Mutating a nanobody against NusB

Target, transcription antitermination protein NusB from Blochmanniella floridana: MKSITRRFARLCALQALYAWQLSKNDYTMISNYVIKIQNIQNFNISYFLTLYIGVIHTIKELNTLMIPYLSRGLKAIDYIEYSVLLIALFELTQCCDVPYKVVINEAIELAKIFGSEKSHKFINGVLDKIITEKLYKG

Starting nanobody: EVQLQASGGGLVQAGGSLRLSCAASRSDTIFLVSGWYRQAPGKQRELVASIFDDGIRIYPDSVKGRFAISRDNAENTVYLQMNSLKPEDTAVYYCNTLDSLVDEFWGQGTQVTVSS

Modelled complex:
């Protein structure tokens, strides 16, 4: 039950982060729009806001964590790949009740749905390095 | 309509402590995200703490370990405990909250001045 509603919240957070990056709009206006579209599906709004707002509130720290593992820096990264990495790194660093293997799997699934053909391999590689070198806990 | 009242600011010497309060005018509104922001003269408003419905609390590195956000649901009030204050913490502090419809509400600011 909880994992199913959280998967959908991740999907919505990705869409909201992507829209926020493209439009440069107020992030609360974008989240209101996403919620209105999904309201009839009894969606996990609390987890959605945790991911979306939480990423925005920690974006400097998340960027610092990922930049060493991006060969061409933040400016060259695809917006979908960037958004998937942001959500995954936020969960890895702030959502301690989510096992890291679940975070990786969910990031790969988002990359398969929304990214390019190679996006999931890129995401897996970056996350694996960050977990091993910076976040490994055993 | 929800109105937020921020209070608890004042003048304090460096190394001192203050506790800010942000009380909502209505208790029948569910707040999913609450936060404290600050704005010093000539600078952009910046986040200093946020608290989520699931209990996650977020702090930027500049205040981590010194500031603590908390919520009292019975009083519909969010607090910011500020310890080990520095002159660079001098700013107007604002609270905000997001409800279940993602409507955003802001309090009027409260001045915090930290003297060296």
């Amino acid at each position: 039950m909880k994992s199913i509603t959280r998967r959908f919240a991740r999907l919505c957070a990705l869409q909201a982060l992507y829209a926020w990056q493209l439009s440069k709009n107020d992030y609360t206006m974008i989240s209101n729009y996403v919620i209105k579209i999904q309201n009839i599906q009894n969606f996990n709004i609390s987890y959605f806001l945790t991911l979306y707002i939480g990423v925005i509130h920690t974006i400097k720290e998340l960027n610092t964590l990922m930049i060493p593992y991006l060969s061409r820096g933040l400016k060259a990264i695809d917006y979908i790949e960037y958004s998937v990495l942001l959500i995954a790194l936020f969960e890895l660093t702030q959502c301690c009740d989510v096992p890291y293997k679940v975070v990786i799997n969910e990031a790969i699934e988002l990359a398969k749905i929304f990214g390019s053909e190679k996006s999931h391999k890129f995401i897996n590689g970056v996350l694996d390095k960050i977990i091993t070198e910076k976040l490994y806990k055993g | 309509e929800v109105q937020l009242q921020a209070s608890g600011g004042g003048l304090v010497q460096a190394g001192g402590s203050l506790r800010l309060s942000c009380a909502a005018s209505r208790s029948d509104t569910i707040f999913l995200v609450s936060g404290w922001y600050r704005q010093a003269p000539g600078k952009q408003r910046e986040l200093v703490a946020s608290i989520f419905d699931d209990g996650i609390r977020i702090y930027p590195d500049s205040v981590k370990g010194r500031f603590a956000i908390s919520r009292d649901n019975a009083e519909n009030t969010v607090y910011l405990q500020m310890n080990s204050l520095k002159p660079e913490d001098t700013a107007v502090y604002y609270c905000n909250t997001l409800d279940s419809l993602v409507d955003e509400f802001w309090g009027q600011g409260t001045q915090v001045t930290v003297s060296s």

The site is mostly helical. The binder's CDR2 lies on target L49, T50, I53, G54, H57, T58 and F90, CDR1 meets target I45 and L49, and CDR3 reaches toward target T28, N32 and I35. Numbering is sequential along each chain, not an antibody scheme, and all mutations are in the binder. Every structure and binding outcome here is computed, not measured.

1. D53E and L98Y go into the starting design, where D53 grazes target S46 and L98 rests on target T28 and I53. In this variant, the predicted interaction is greatly weakened. No reliable pose emerges. Tyrosine may be too bulky at 98, but the mutations are not separated.

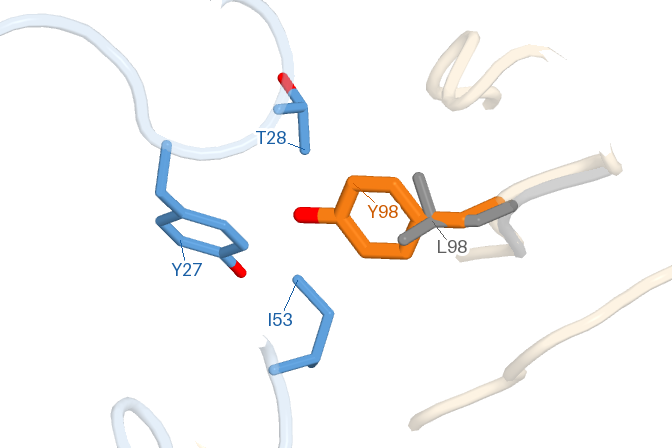
L98Y laid onto the earlier pose near target Y27, T28 and I53, with the old side chain gray, the new one orange and target residues blue. Here and below, any dashes link polar atoms that lie close in one sampled model; only those that persist from model to model count as bonds in the text.

2. L32D, F52L and D53Y replace a leucine on target I45 and L49, a ring spanning target L49, T50, I53 and G54, and a light touch on target S46. Predicted binding is far worse than that of the running best. The placement is uncertain; adding charge and shrinking the ring could both spoil hydrophobic packing.

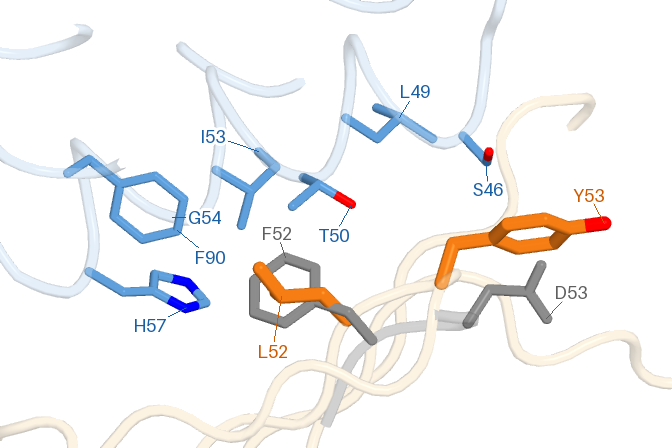
F52L and D53Y near target S46, L49, T50 and I53.

3. V33Y enlarges a CDR1 valine that contacts target L49. This is likely a much poorer binder than the running best. It has no dependable pose, which suggests too little room for a ring.

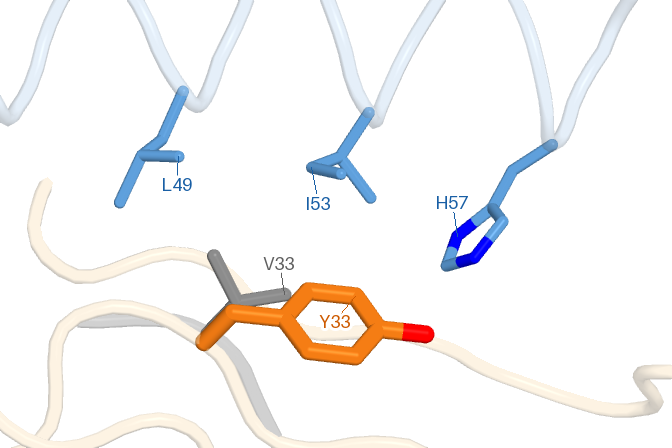
V33Y laid onto the earlier pose near target L49, I53 and H57.

4. D103E lengthens a CDR3 acid that only brushes target N32. The prediction is a large impairment. The complex cannot be placed with confidence, which so marginal a contact does not explain.

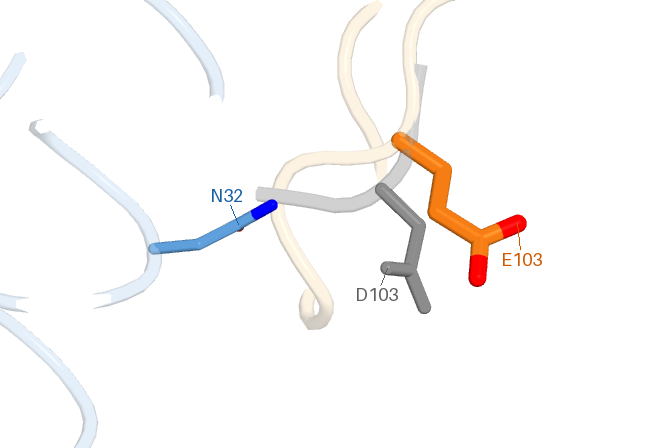
D103E beside target N32.

5. V33F and L101H replace the valine on target L49 and a leucine whose backbone hydrogen-bonds to target N32. Predicted affinity falls. The pose is again unresolved; crowding at 33 would fit variant 3, though histidine may contribute.

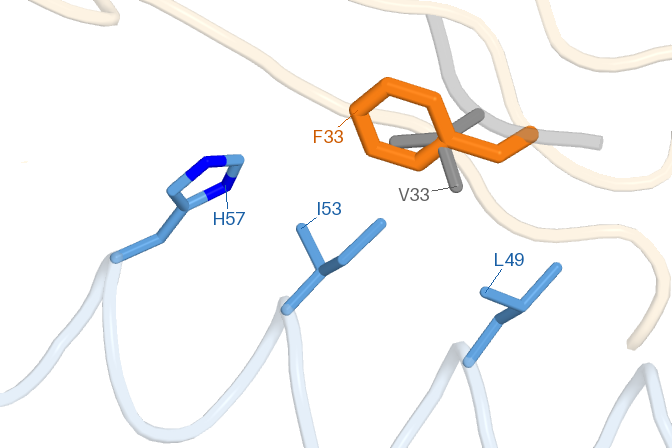
V33F near target L49, I53 and H57.

6. D54N swaps an acid for an amide at a CDR2 position hydrogen-bonded to target T50. The modelled interaction is strengthened. N54 keeps that bond, while binder L101 loses its backbone bond to target N32. A neutral group probably costs less to shield from water here. This becomes the running best.

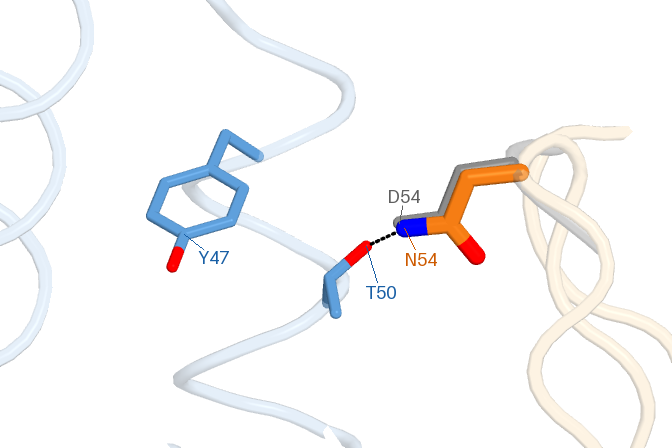
D54N beside target Y47 and T50.

7. V33L and I56V alter a valine now skimming target L49, I53 and H57, and an isoleucine against target Q94. Predicted binding is far worse than that of the running best. No trustworthy pose results; leucine may crowd position 33, or valine may fall short of Q94.

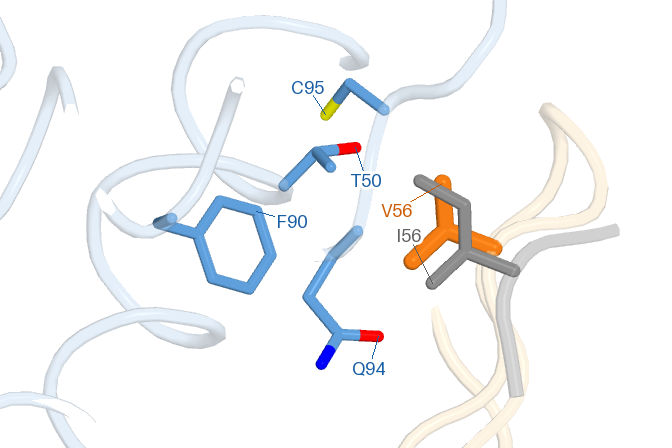
I56V near target T50, F90, Q94 and C95.

8. V33F and I58N change the same lightly touching valine and an isoleucine seated on target G54, H57, T58 and F90. This variant is likely a much poorer binder. Its position is unsettled. Besides the bulk at 33, a polar amide probably suits the isoleucine's packing site badly.

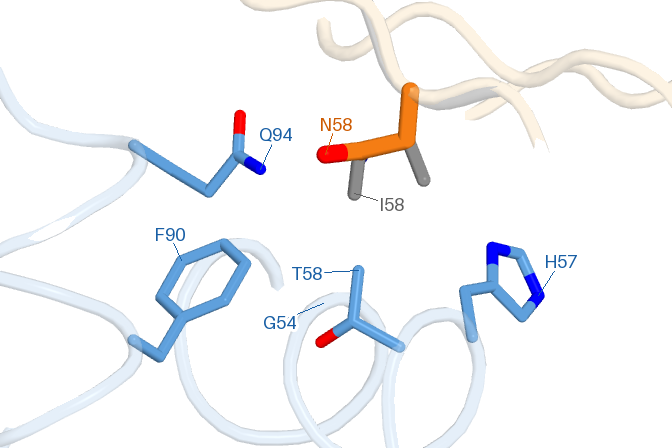
I58N laid onto the earlier pose near target G54, H57, T58 and F90.

9. I58V, L101F and V102P replace that seated isoleucine, a leucine now without steady contact, and a valine on target L49. A large impairment is predicted. With no credible pose, lost packing at 58 and a proline-distorted CDR3 are both possible causes.

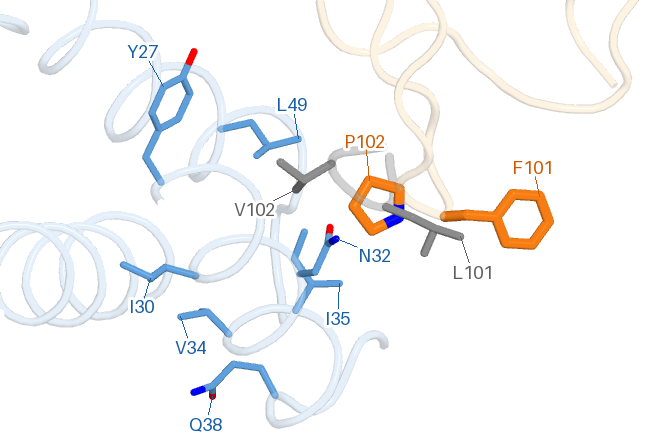
V102P and L101F near target Y27, I35, Q38 and L49.

10. N54F and L98F put rings in place of the hydrogen-bond partner of target T50 and a leucine on target I53. Predicted affinity falls steeply. F54 lies against target S46, Y47 and T50, F98 only grazes target L49 and I53, and binder I58 leaves target G54. The new packing apparently cannot repay the lost bond and looser fit.

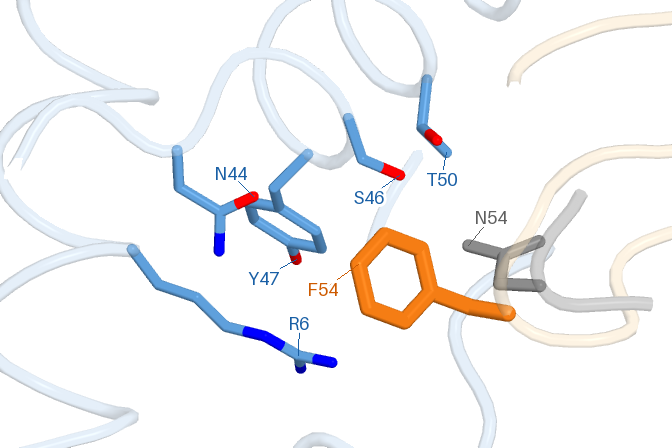
N54F near target S46, Y47 and T50.

11. L101F and V102I enlarge the unengaged leucine and the valine on target L49. The modelled interaction is weakened. I102 reaches target I35, I45 and L49, but F101 merely brushes target N32 and binder I56 loses target Q94. The extra bulk may shift the binder at CDR2's expense.

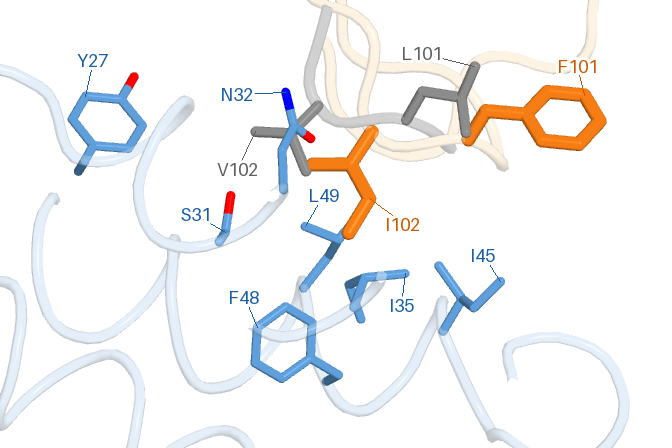
V102I and L101F near target N32, I35, I45 and L49.

12. S100V replaces a CDR3 serine in faint contact with target I45. Predicted binding is far worse than that of the running best. Valine gets no closer to I45, binder F52 trades target G54 for L49, and binder I56 loses target Q94. Branching near the backbone may disturb the loop.

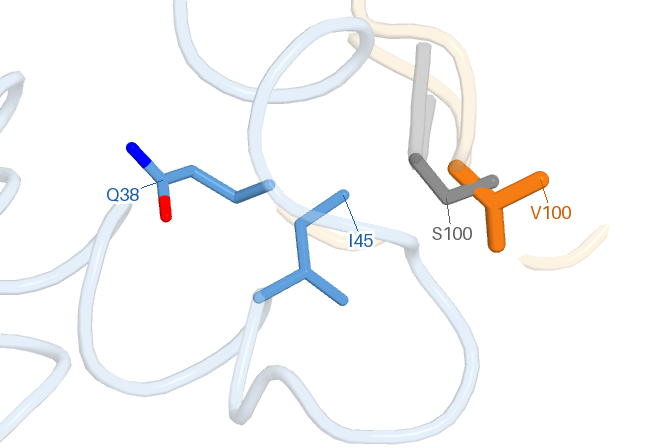
S100V near target Q38 and I45.

13. S100E and L101F change that serine, still just touching target I45, and the unengaged leucine. The result is likely a better binder than the running best. E100 makes a backbone hydrogen bond to target Q38, and F101 lies against Q38. Binder L98 and E104 gain target Y27, by packing and a hydrogen bond respectively, although binder I56 loses target Q94. The pair seems to reseat CDR3, and both are carried forward.

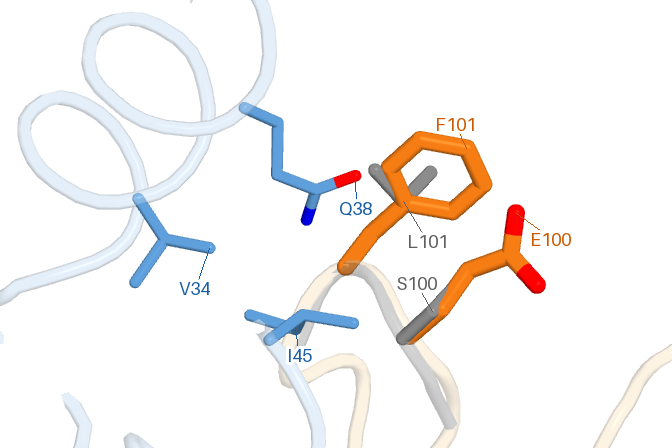
S100E and L101F near target V34, Q38 and I45.

14. N96Y enlarges a residue at the base of CDR3 that grazes target Y27. The prediction is a large impairment. Y96 only skims target H57. Binder V102 gains target N32 and L49, but L98 loses target Y27, both bonds and packing from positions 100 and 101 to target Q38 are gone, and binder E104 nears the like-charged target D26. The ring probably displaces the loop.

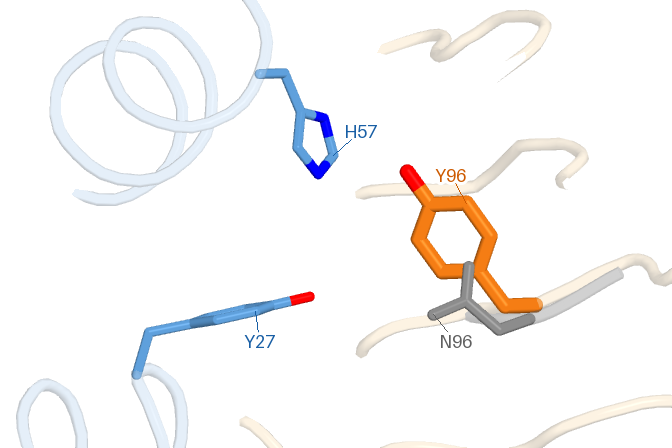
N96Y near target Y27 and H57.

15. F31E, E100S and F101L change a CDR1 residue with no steady contact and revert the pair engaging target Q38. Predicted affinity falls. E31 stays unengaged, S100 and L101 no longer hold Q38, and binder L98 loses target Y27, though V102 gains target I35. This supports the pair's value, without excluding a cost from F31E.

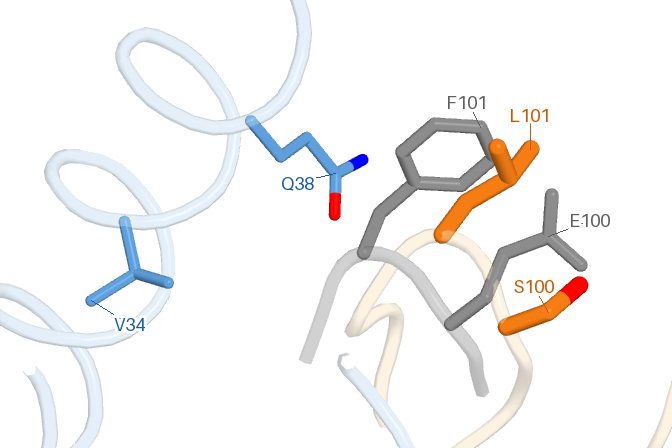
E100S and F101L near target V34 and Q38.

16. L32Y, L98M and F101Y replace side chains resting on target I45 and L49, on target Y27 and I53, and on target Q38, respectively. The modelled interaction is strengthened. All those contacts persist, while Y32 adds target S46, Y101 adds target I35, and binder V33 settles on target I53. Tyrosine plausibly suits these partly polar surfaces and flexible methionine the space beside I53, but no mutation is isolated. All three are carried forward.

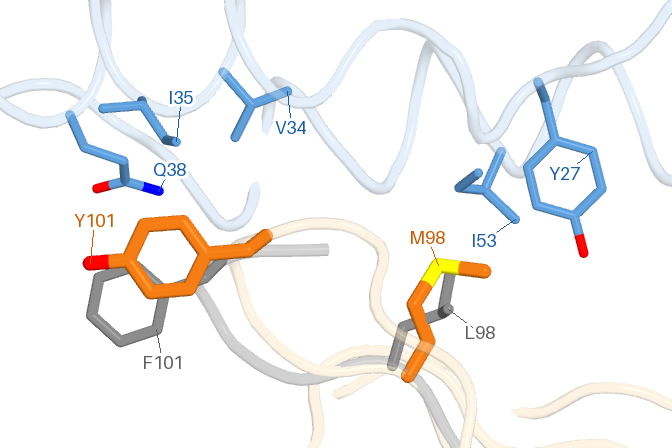
F101Y and L98M near target Y27, I35, Q38 and I53.

17. N54R, V102S and E104V replace the hydrogen-bond partner of target T50, a valine on target Y27 and T28, and a glutamate bonded to target Y27. Predicted binding is far worse than that of the running best. The pose shifts: R54 has no steady contact, the S102 backbone bonds to target K36, and V104 meets target K36 and I37. Binder M98 loses target Y27 and E100 loses target Q38. Removing anchors from two loops probably lets the binder slide.

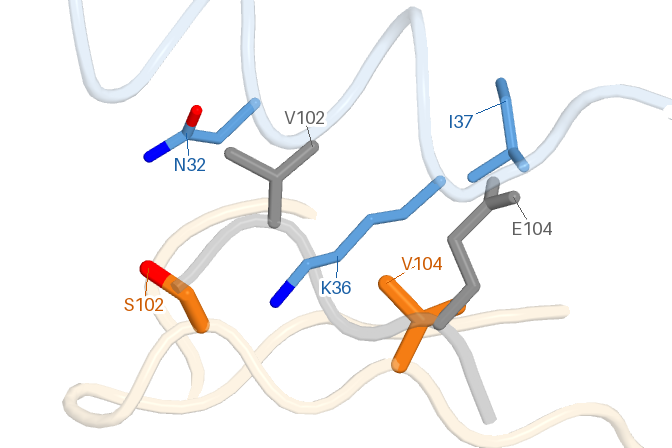
V102S and E104V near target N32, K36 and I37, with the old binder laid onto the new pose.

18. I58P, Y59R and D99K replace the isoleucine on target G54, H57, T58 and F90, and residues brushing target E61 and L49, respectively. This is likely a much poorer binder. P58 only grazes target T58 and Q94, R59 stays marginal at target E61, and K99 has no steady partner. Despite gains such as binder F52 on target L49, M98 loses target Y27 and E100 loses target Q38. Lost packing at 58 is a plausible cause.

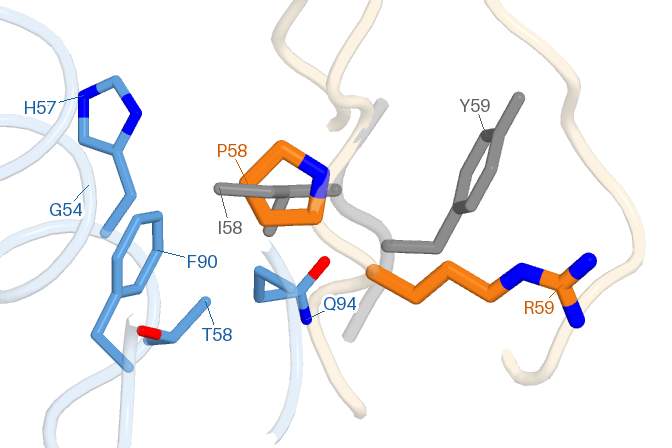
I58P and Y59R near target G54, H57, T58 and F90.

The best design is variant 16, carrying L32Y, D54N, L98M, S100E and L101Y. It is predicted to bind far better than the start, with a confidently modelled interface.

Final sequence: EVQLQASGGGLVQAGGSLRLSCAASRSDTIFYVSGWYRQAPGKQRELVASIFDNGIRIYPDSVKGRFAISRDNAENTVYLQMNSLKPEDTAVYYCNTMDEYVDEFWGQGTQVTVSS

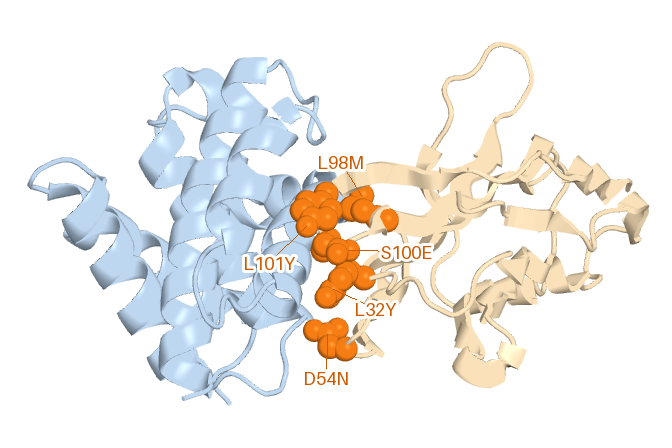
The final complex, target pale blue and binder pale orange, with side chains that differ from the start as orange spheres.

The predictions favor hydrophobic cover of the target's helical face: binder F52 on target T50, I53 and G54, I58 on target G54, H57, T58 and F90, and Y32 on target I45, S46 and L49. Around this they favor small polar hydrogen-bond partners, with neutral N54 at target T50, D53 at target S46 and S50 at target H57. In CDR3, they favor E100 and an aromatic residue at 101 against target Q38, with flexible M98, V102 and hydrogen-bonding E104 gathered on target Y27.

They disfavor enlarging binder V33 or N96, valine at 100 and glutamate at 103. Rings at 98, large residues at 54 and replacements for I58 also look best avoided, though each is seen only alongside other mutations.